A minibinder for a Bacillaceae glycosyltransferase

The target was a glycosyltransferase from Bacillaceae, possibly a single domain of it: MPKIDEGLAQHDDLISILIPLRNEERNVPGLVQSLKELHDQNIEVLFLDDHSSDQTYNLLTELTKDRKNFHVRKGKPLPANWVGKVHACHQLSALAKGDYLFL

The starting binder was: NGKMTVIMAFGGLTFVINLEQDPDDPDKFSGSMEVSGDVSDKEVIRNLRRLIRILRRMLREAERNGNKLMAMITRIFIRLLTSLLRKVKKRSQ

Modelled complex:
Amino acid sequence: MPKIDEGLAQHDDLISILIPLRNEERNVPGLVQSLKELHDQNIEVLFLDDHSSDQTYNLLTELTKDRKNFHVRKGKPLPANWVGKVHACHQLSALAKGDYLFL
Amino acid sequence: NGKMTVIMAFGGLTFVINLEQDPDDPDKFSGSMEVSGDVSDKEVIRNLRRLIRILRRMLREAERNGNKLMAMITRIFIRLLTSLLRKVKKRSQ
């Protein structure tokens, strides 16, 4: 059996996702459920509550506590490992342009 | 409310993706993306191809599960990344 991609899926295929949220209590349950349904993918998710005044933080905490790859933080500071990911010095210009998409 | 920022990291690259719901059509979203990272164009091309492949698997999973939100977001990401890949390939010539 070739071990090419099976062995490497641990490190190089991890997708790290940071989602800042503020006052989204109505959307959090659907968002968390949608992310939980990605069983086949190697992801980690950090939800960042940006000073919500509604139930956003409480819902995030309750709905993610059963998943080790989901984390919740209040709006600062970012964990040190995430700062490094954001600060990765990349000189690719902002080549990507937003498009208006019909879905 | 109708706007969402997602920050994604993969392969030494960081992507900031801004999603906005069309105020006149709740089923329409637009997206923009900024990318950064200290890697060569060759490595960018390699890692974008890998990421697009993973996202296509994610899209199939979302579609199989009836996960409309994830399918929509993933299609936007694939489109933005495919456009970026073309631009980087052209620049690297």

All structures and changes in binding described here were predicted by computation; none was measured.

The first mutant carried E34R, on the binder's third strand, where E34 had no steady contact with the target. It was predicted to outperform the starting design and became the incumbent, the best design so far. R34 only grazed target A96 and D99, but the pose shifted, bringing binder F10 against target L14 and binder S36 against target A88. The gain may have come from this repositioning.

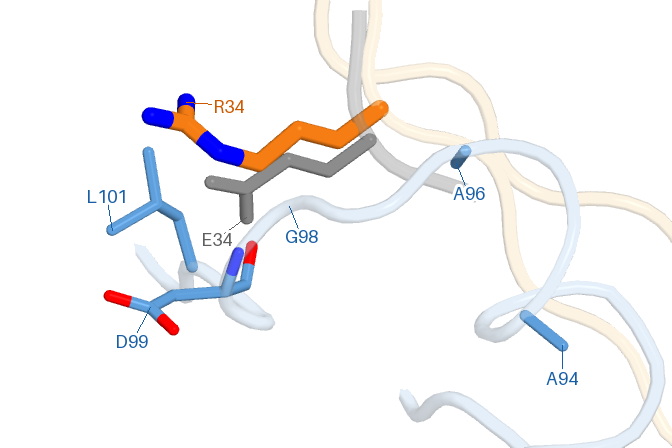
E34R, with the old side chain in gray, the new one in orange, and target residues including A96, G98, D99 and L101 in blue. Only one of the repeated predictions is pictured each time, with dashes for its possible hydrogen bonds; some don't hold up in repeat predictions, and the text doesn't count them.

The next mutant combined G2W on the first strand with N18D on the second, replacing residues that had no steady target contact. With both in place, the modelled binder engaged the target better and became the incumbent. W2 hydrogen-bonded to target E24 and lay against target N27 and L31, while D18 found no partner. The pose shifted, and binder L69 reached target S34. The indole, offering both a broad face and a hydrogen-bond donor, was the likelier contributor, although neither swap was made alone.

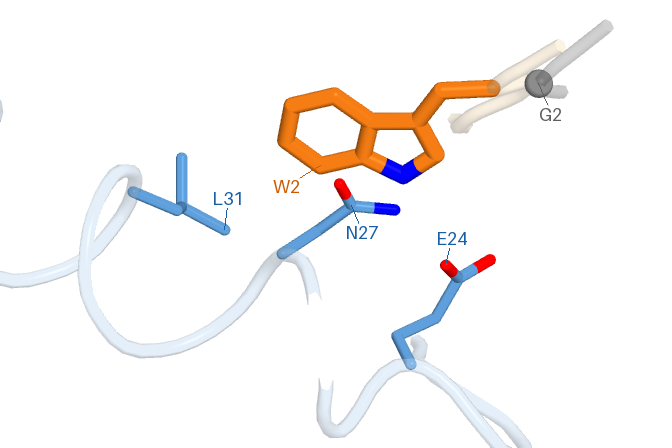
G2W beside target E24, N27 and L31.

N65R on the first helix was paired with M70F on the second. N65 had brushed target E37, and M70 had rested on target S34, L35 and L38. This mutant was expected to bind far less avidly than the incumbent. R65 formed a salt bridge with E37, but F70 exchanged L35 and L38 for target L31, which binder W2 lost. Binder E61 also left target L38 and H39. A rigid ring may have fitted poorly where methionine could bend, though R65 could have contributed to the loss.

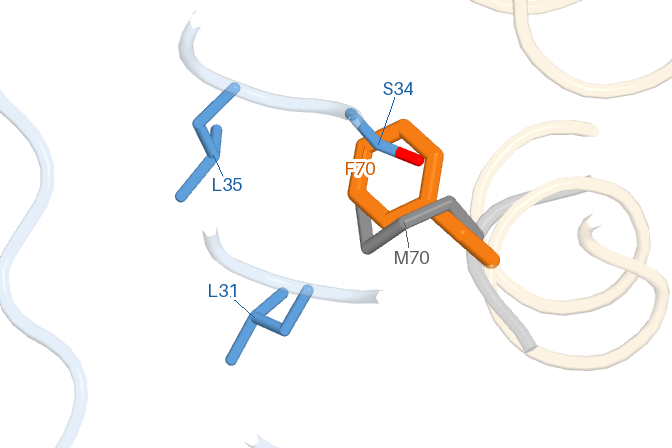
M70F with target L31, S34 and L35, the old binder laid onto the new pose.

I76V shortened a second-helix residue that made no lasting target contact. The binder was predicted to perform like the incumbent, which was kept. V76 also stayed clear of the target, so the missing methyl group probably mattered little.

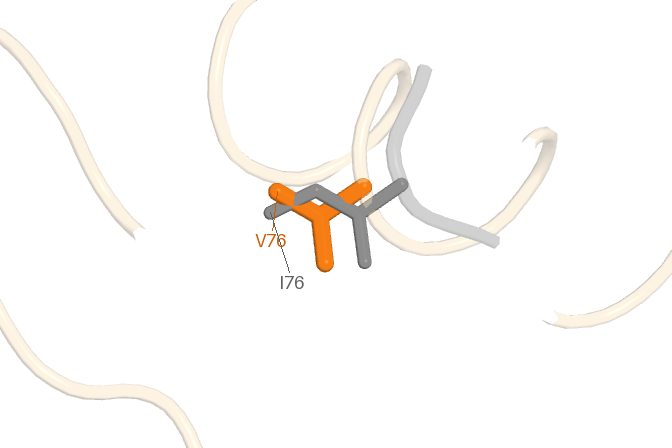
I76V, with no target residue close enough to draw.

W2Y and A9Q on the first strand came with E61K on the first helix. W2 had touched target E24, N27 and L31; A9 had paired with the backbone of target S16 and touched K85; and E61 had lain against target L38 and D40, hydrogen-bonding to Q41 and the backbone of H39 and D40. With these swaps, predicted engagement was worse than the incumbent's. Y2 reached only E24, while Q9 kept its backbone bond and met target W82. K61 bonded only to the backbone of target E37, and binder R64 lost its salt bridge to target D40. Lysine removed a like-charge pairing with D40 but could not accept hydrogen bonds as glutamate had, which may have added to any cost of the smaller ring.

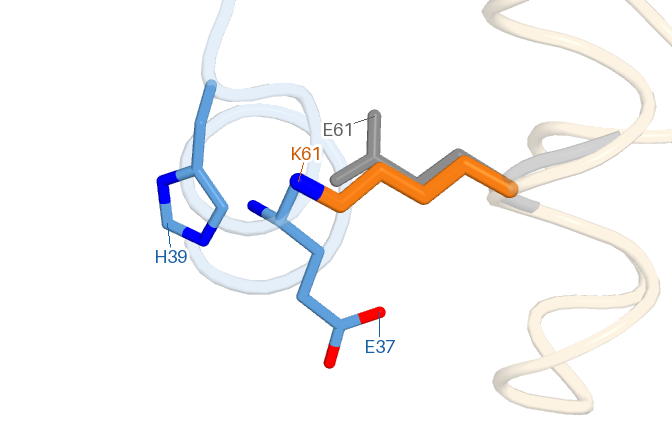
E61K with target E37 and H39, the old binder laid onto the new pose.

I54F changed a first-helix residue that had sat against target D13 and I15. The models suggested that this binder might well bind less avidly than the incumbent. F54 retained only I15, and as the pose shifted, binder M58 lost target Q41 and binder E61 lost its hold on target D40. The ring was probably too bulky to let the rest of the helix settle.

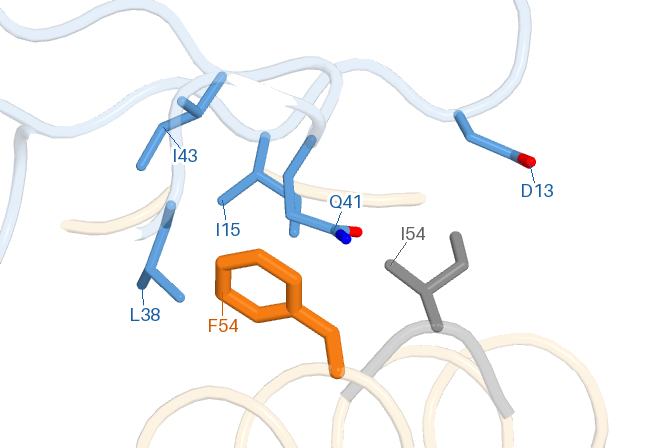
I54F among target D13, I15, L38, Q41 and I43.

L51F and M58Y on the first helix were joined by L69K on the second. L51 had touched target I15, M58 target L38 and Q41, and L69 target L31 and S34. The mutant was computed to underperform the incumbent. F51 kept I15, and Y58 kept L38 while bonding to the backbone of S34, but K69 merely skimmed target N27. Binder W2 lost target N27 and L31. A charge beside the nonpolar L31 patch was a plausible cause, though inseparable from the other swaps.

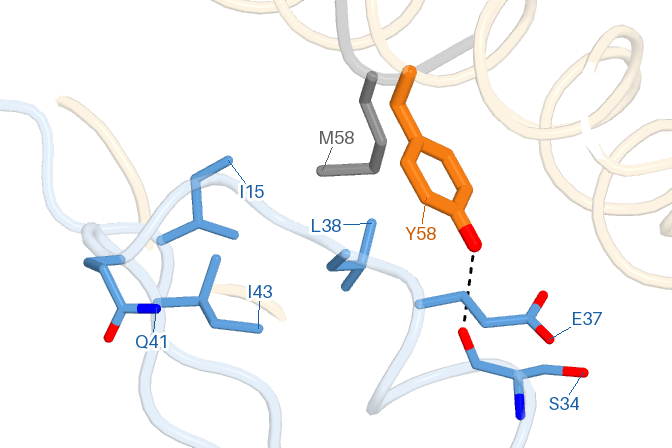
M58Y with target residues including S34, L38 and Q41.

L69Y, made alone, replaced the same leucine over target L31 and S34. With tyrosine in place, the target was predicted to be engaged less well than by the incumbent. Y69 scarcely reached S34, and binder W2 again came away from L31. As with lysine, a longer, more polar side chain seemed a poor substitute for compact leucine.

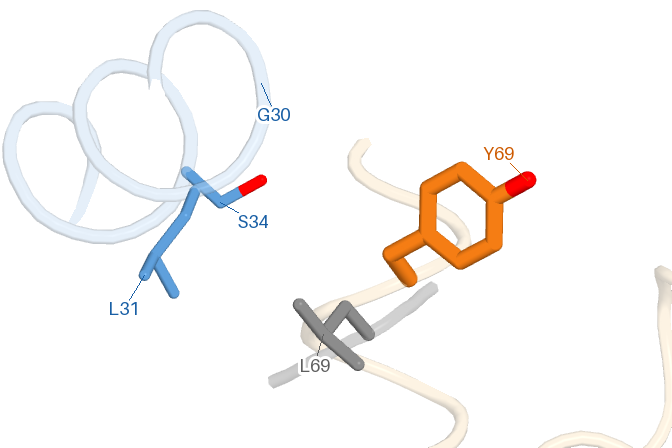
L69Y beside target G30, L31 and S34.

W2V removed the indole that had bonded to target E24 and covered target N27 and L31. The binder was expected to bind less avidly than the incumbent. V2 made no steady contact, and binder L69 slipped off target L31 and S34, while binder I7 and A9 gained target W82. This single swap supported the value of tryptophan, whose reach and hydrogen-bond donor valine lacked.

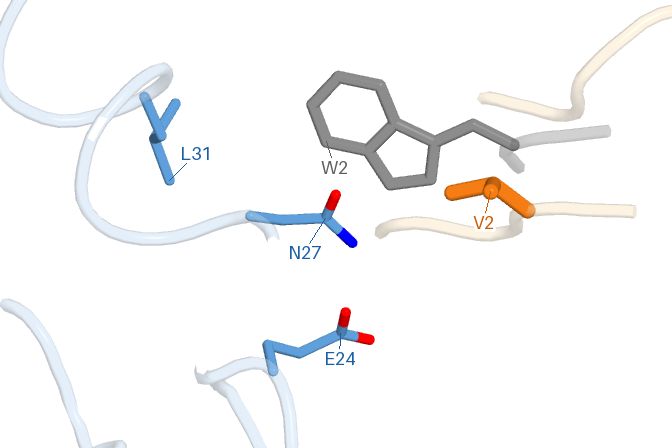
W2V with target E24, N27 and L31.

R57N and M58N on the first helix accompanied K87V on the second. R57 had grazed target Q41, M58 had lain against target L38 and Q41, and K87 had no steady partner. The mutant fell short of the incumbent in the prediction. N58 kept only L38, and neither N57 nor V87 held the target. Binder I54 lost target D13, and binder W2 lost target L31. Short, polar asparagine may have filled methionine's space poorly, although its effect was not isolated.

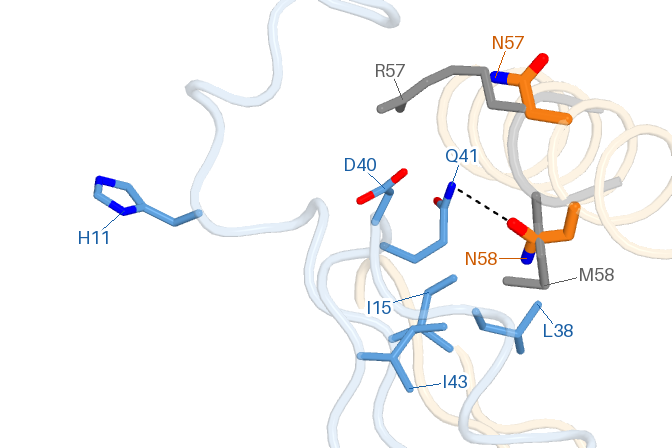
M58N and R57N with target residues including L38, D40 and Q41.

R91W replaced a second-helix arginine with no steady target contact. The modelled binder engaged the target about as well as the incumbent, and the swap was not kept. W91 found no partner either, suggesting that a large ring offered little outside the contact surface.

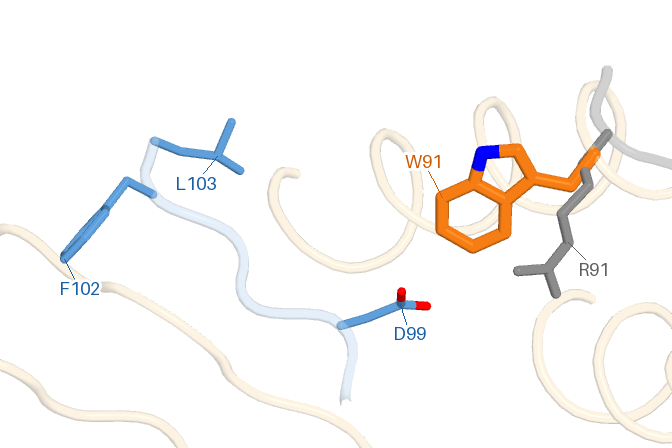
R91W with target D99, F102 and L103.

R57E reversed the charge of the first-helix residue that had brushed target Q41. By prediction, the binder might well bind just as before, and the incumbent stayed. Despite a shift in pose, E57 also only brushed Q41, so charge appeared unimportant at this peripheral position.

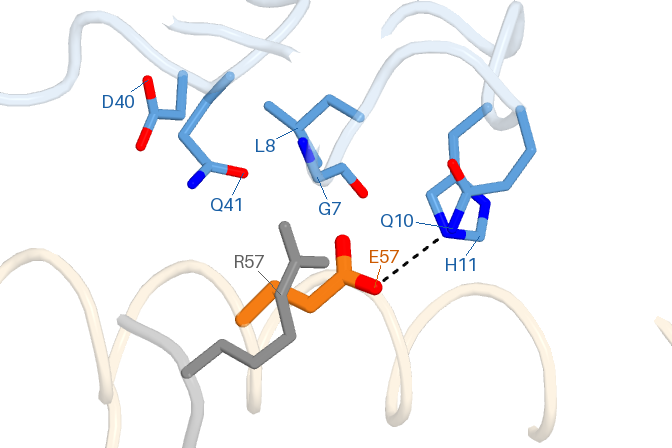
R57E with target residues including H11, D40 and Q41.

R34A trimmed the third-strand arginine, which in the incumbent lightly touched target G98 and L101. The mutant was computed to perform like the incumbent and was not carried forward. A34 settled against target C89, and binder M33 gained a backbone hydrogen bond with target Y100. Either these contacts compensated, or the earlier benefit of E34R owed more to removing glutamate than to adding arginine.

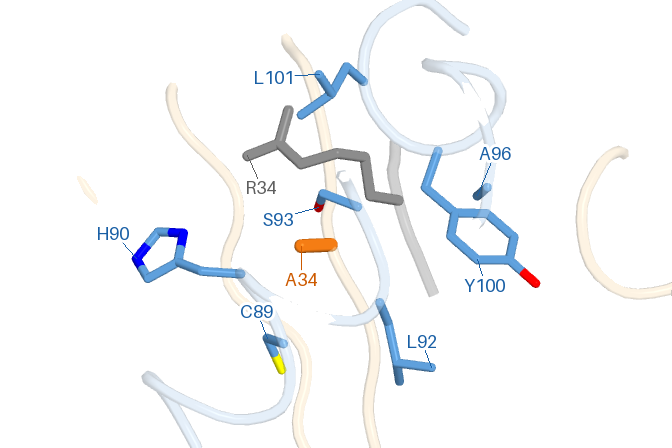
R34A with target residues including C89, Y100 and L101.

V35I enlarged the neighbouring residue, which had just reached target L103. Predicted engagement was about as good as that of the incumbent, which was retained. The pose shifted and I35 made no steady contact, suggesting that the glancing touch had contributed little.

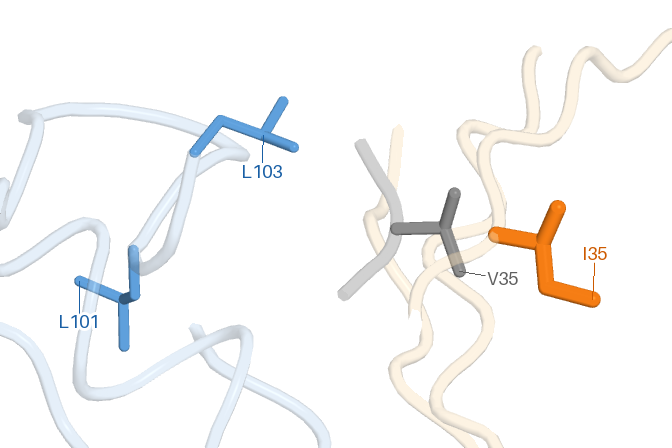
V35I with target L101 and L103.

M4I on the first strand was combined with L13F on the second strand and R50K on the first helix. M4 had touched target L31, L13 had no steady partner, and R50 had formed a salt bridge with target D13. The mutant was expected to bind less avidly than the incumbent. Yet I4 kept L31 and added target I19, K50 bridged to both target D12 and D13, and F13 remained uninvolved. The contacts did not explain the decline.

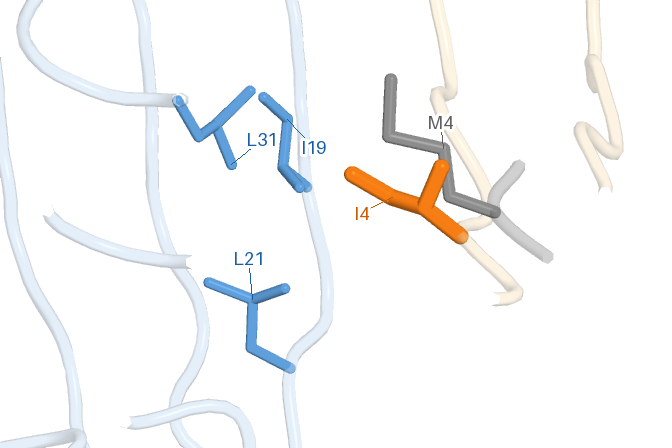
M4I beside target I19, L21 and L31.

M4R and T14S changed the methionine on target L31 and a second-strand threonine that had grazed target K85 and A88. The binder was predicted to underperform the incumbent. R4 left L31 for a salt bridge with target E24, and S14 bonded to the backbone of K85, while binder W2 lost target N27 and L31. Arginine may have unsettled the nearby tryptophan, though the swaps were not tested separately.

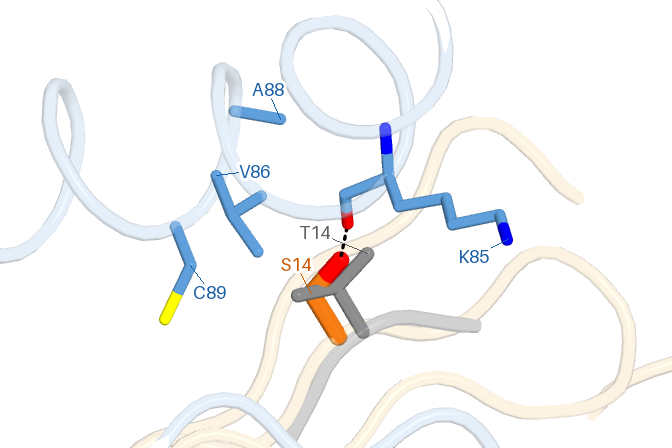
T14S with target K85, V86, A88 and C89.

M8I on the first strand came with V44K and I73L on the first and second helices. M8 had rested on target I15, and the other residues had no steady target contact. With these swaps, the target was predicted to be engaged better, and the mutant became the incumbent. In the shifted pose I8 lay against target I17, while K44 and L73 made no steady contact. Isoleucine favors strands and may have steadied this one against the target, but the helix swaps could also have helped through the binder's own fold.

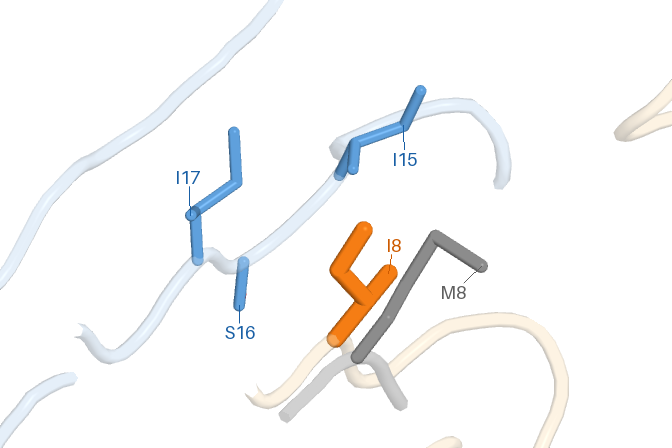
M8I beside target I15, S16 and I17.

A9E, R34V and E61D were then made together. A9 had paired with the backbone of target S16, R34 by now had no steady partner, and E61 had held the target loop from L38 to Q41. The models suggested less avid binding than the incumbent's. E9 kept its backbone bond and added a salt bridge to target K85, and V34 met target C89, S93 and Y100. However, D61 only skimmed target H39 and Q41, and binder R64 lost its bridge to target D40. Aspartate was probably too short to hold the loop, a loss that may have outweighed the new contacts.

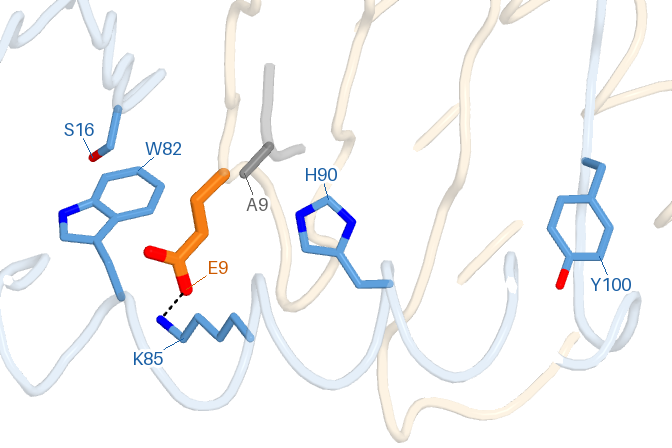
A9E with target residues including S16, W82 and K85.

The best design overall carried G2W, M8I, N18D, E34R, V44K and I73L. It was predicted to bind far better than the starting binder, and its interface was modelled with confidence.

Its sequence was: NWKMTVIIAFGGLTFVIDLEQDPDDPDKFSGSMRVSGDVSDKEKIRNLRRLIRILRRMLREAERNGNKLMAMLTRIFIRLLTSLLRKVKKRSQ

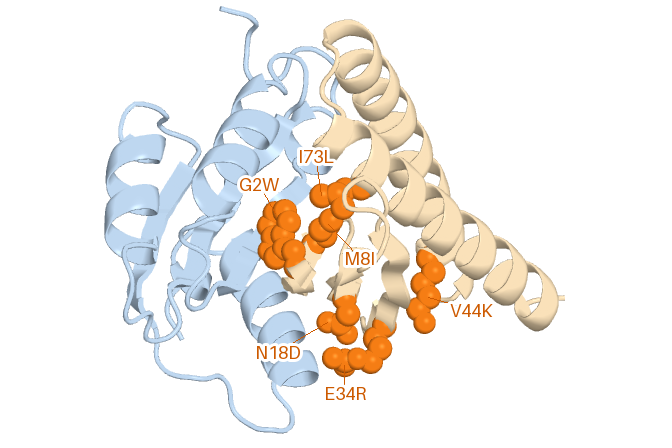
The whole final complex, with the target in pale blue, the binder in pale orange and side chains that differ from the start as orange spheres.

The predictions favored a binder whose first strand paired with the target's, through backbone bonds from binder I7 and A9 to target L18 and S16. Nonpolar side chains flanked this pairing: binder I8 on target I17, and binder F10, L51 and I54 around target I15. They also favored a nonpolar cluster of binder W2, M4 and L69 over target L31, with the tryptophan bonded to target E24. Flexible methionines at binder positions 58 and 70 covered target L38. Among the polar contacts, a full-length glutamate at binder position 61 held the target's H39 to Q41 loop, binder N67 bonded to target S34 and E37, and binder R50 and R64 formed salt bridges with target D13 and D40, respectively.

Single swaps argued against a small side chain at binder position 2 and aromatic rings at 54 or 69. Combined swaps argued, less directly, against replacing M4, M58, E61 or M70. Binder positions 35, 57, 76 and 91 tolerated the single swaps tried, as did R34 when cut to alanine. New salt bridges did not ensure better predicted binding, and every mutant that separated binder W2 from target L31 fared worse.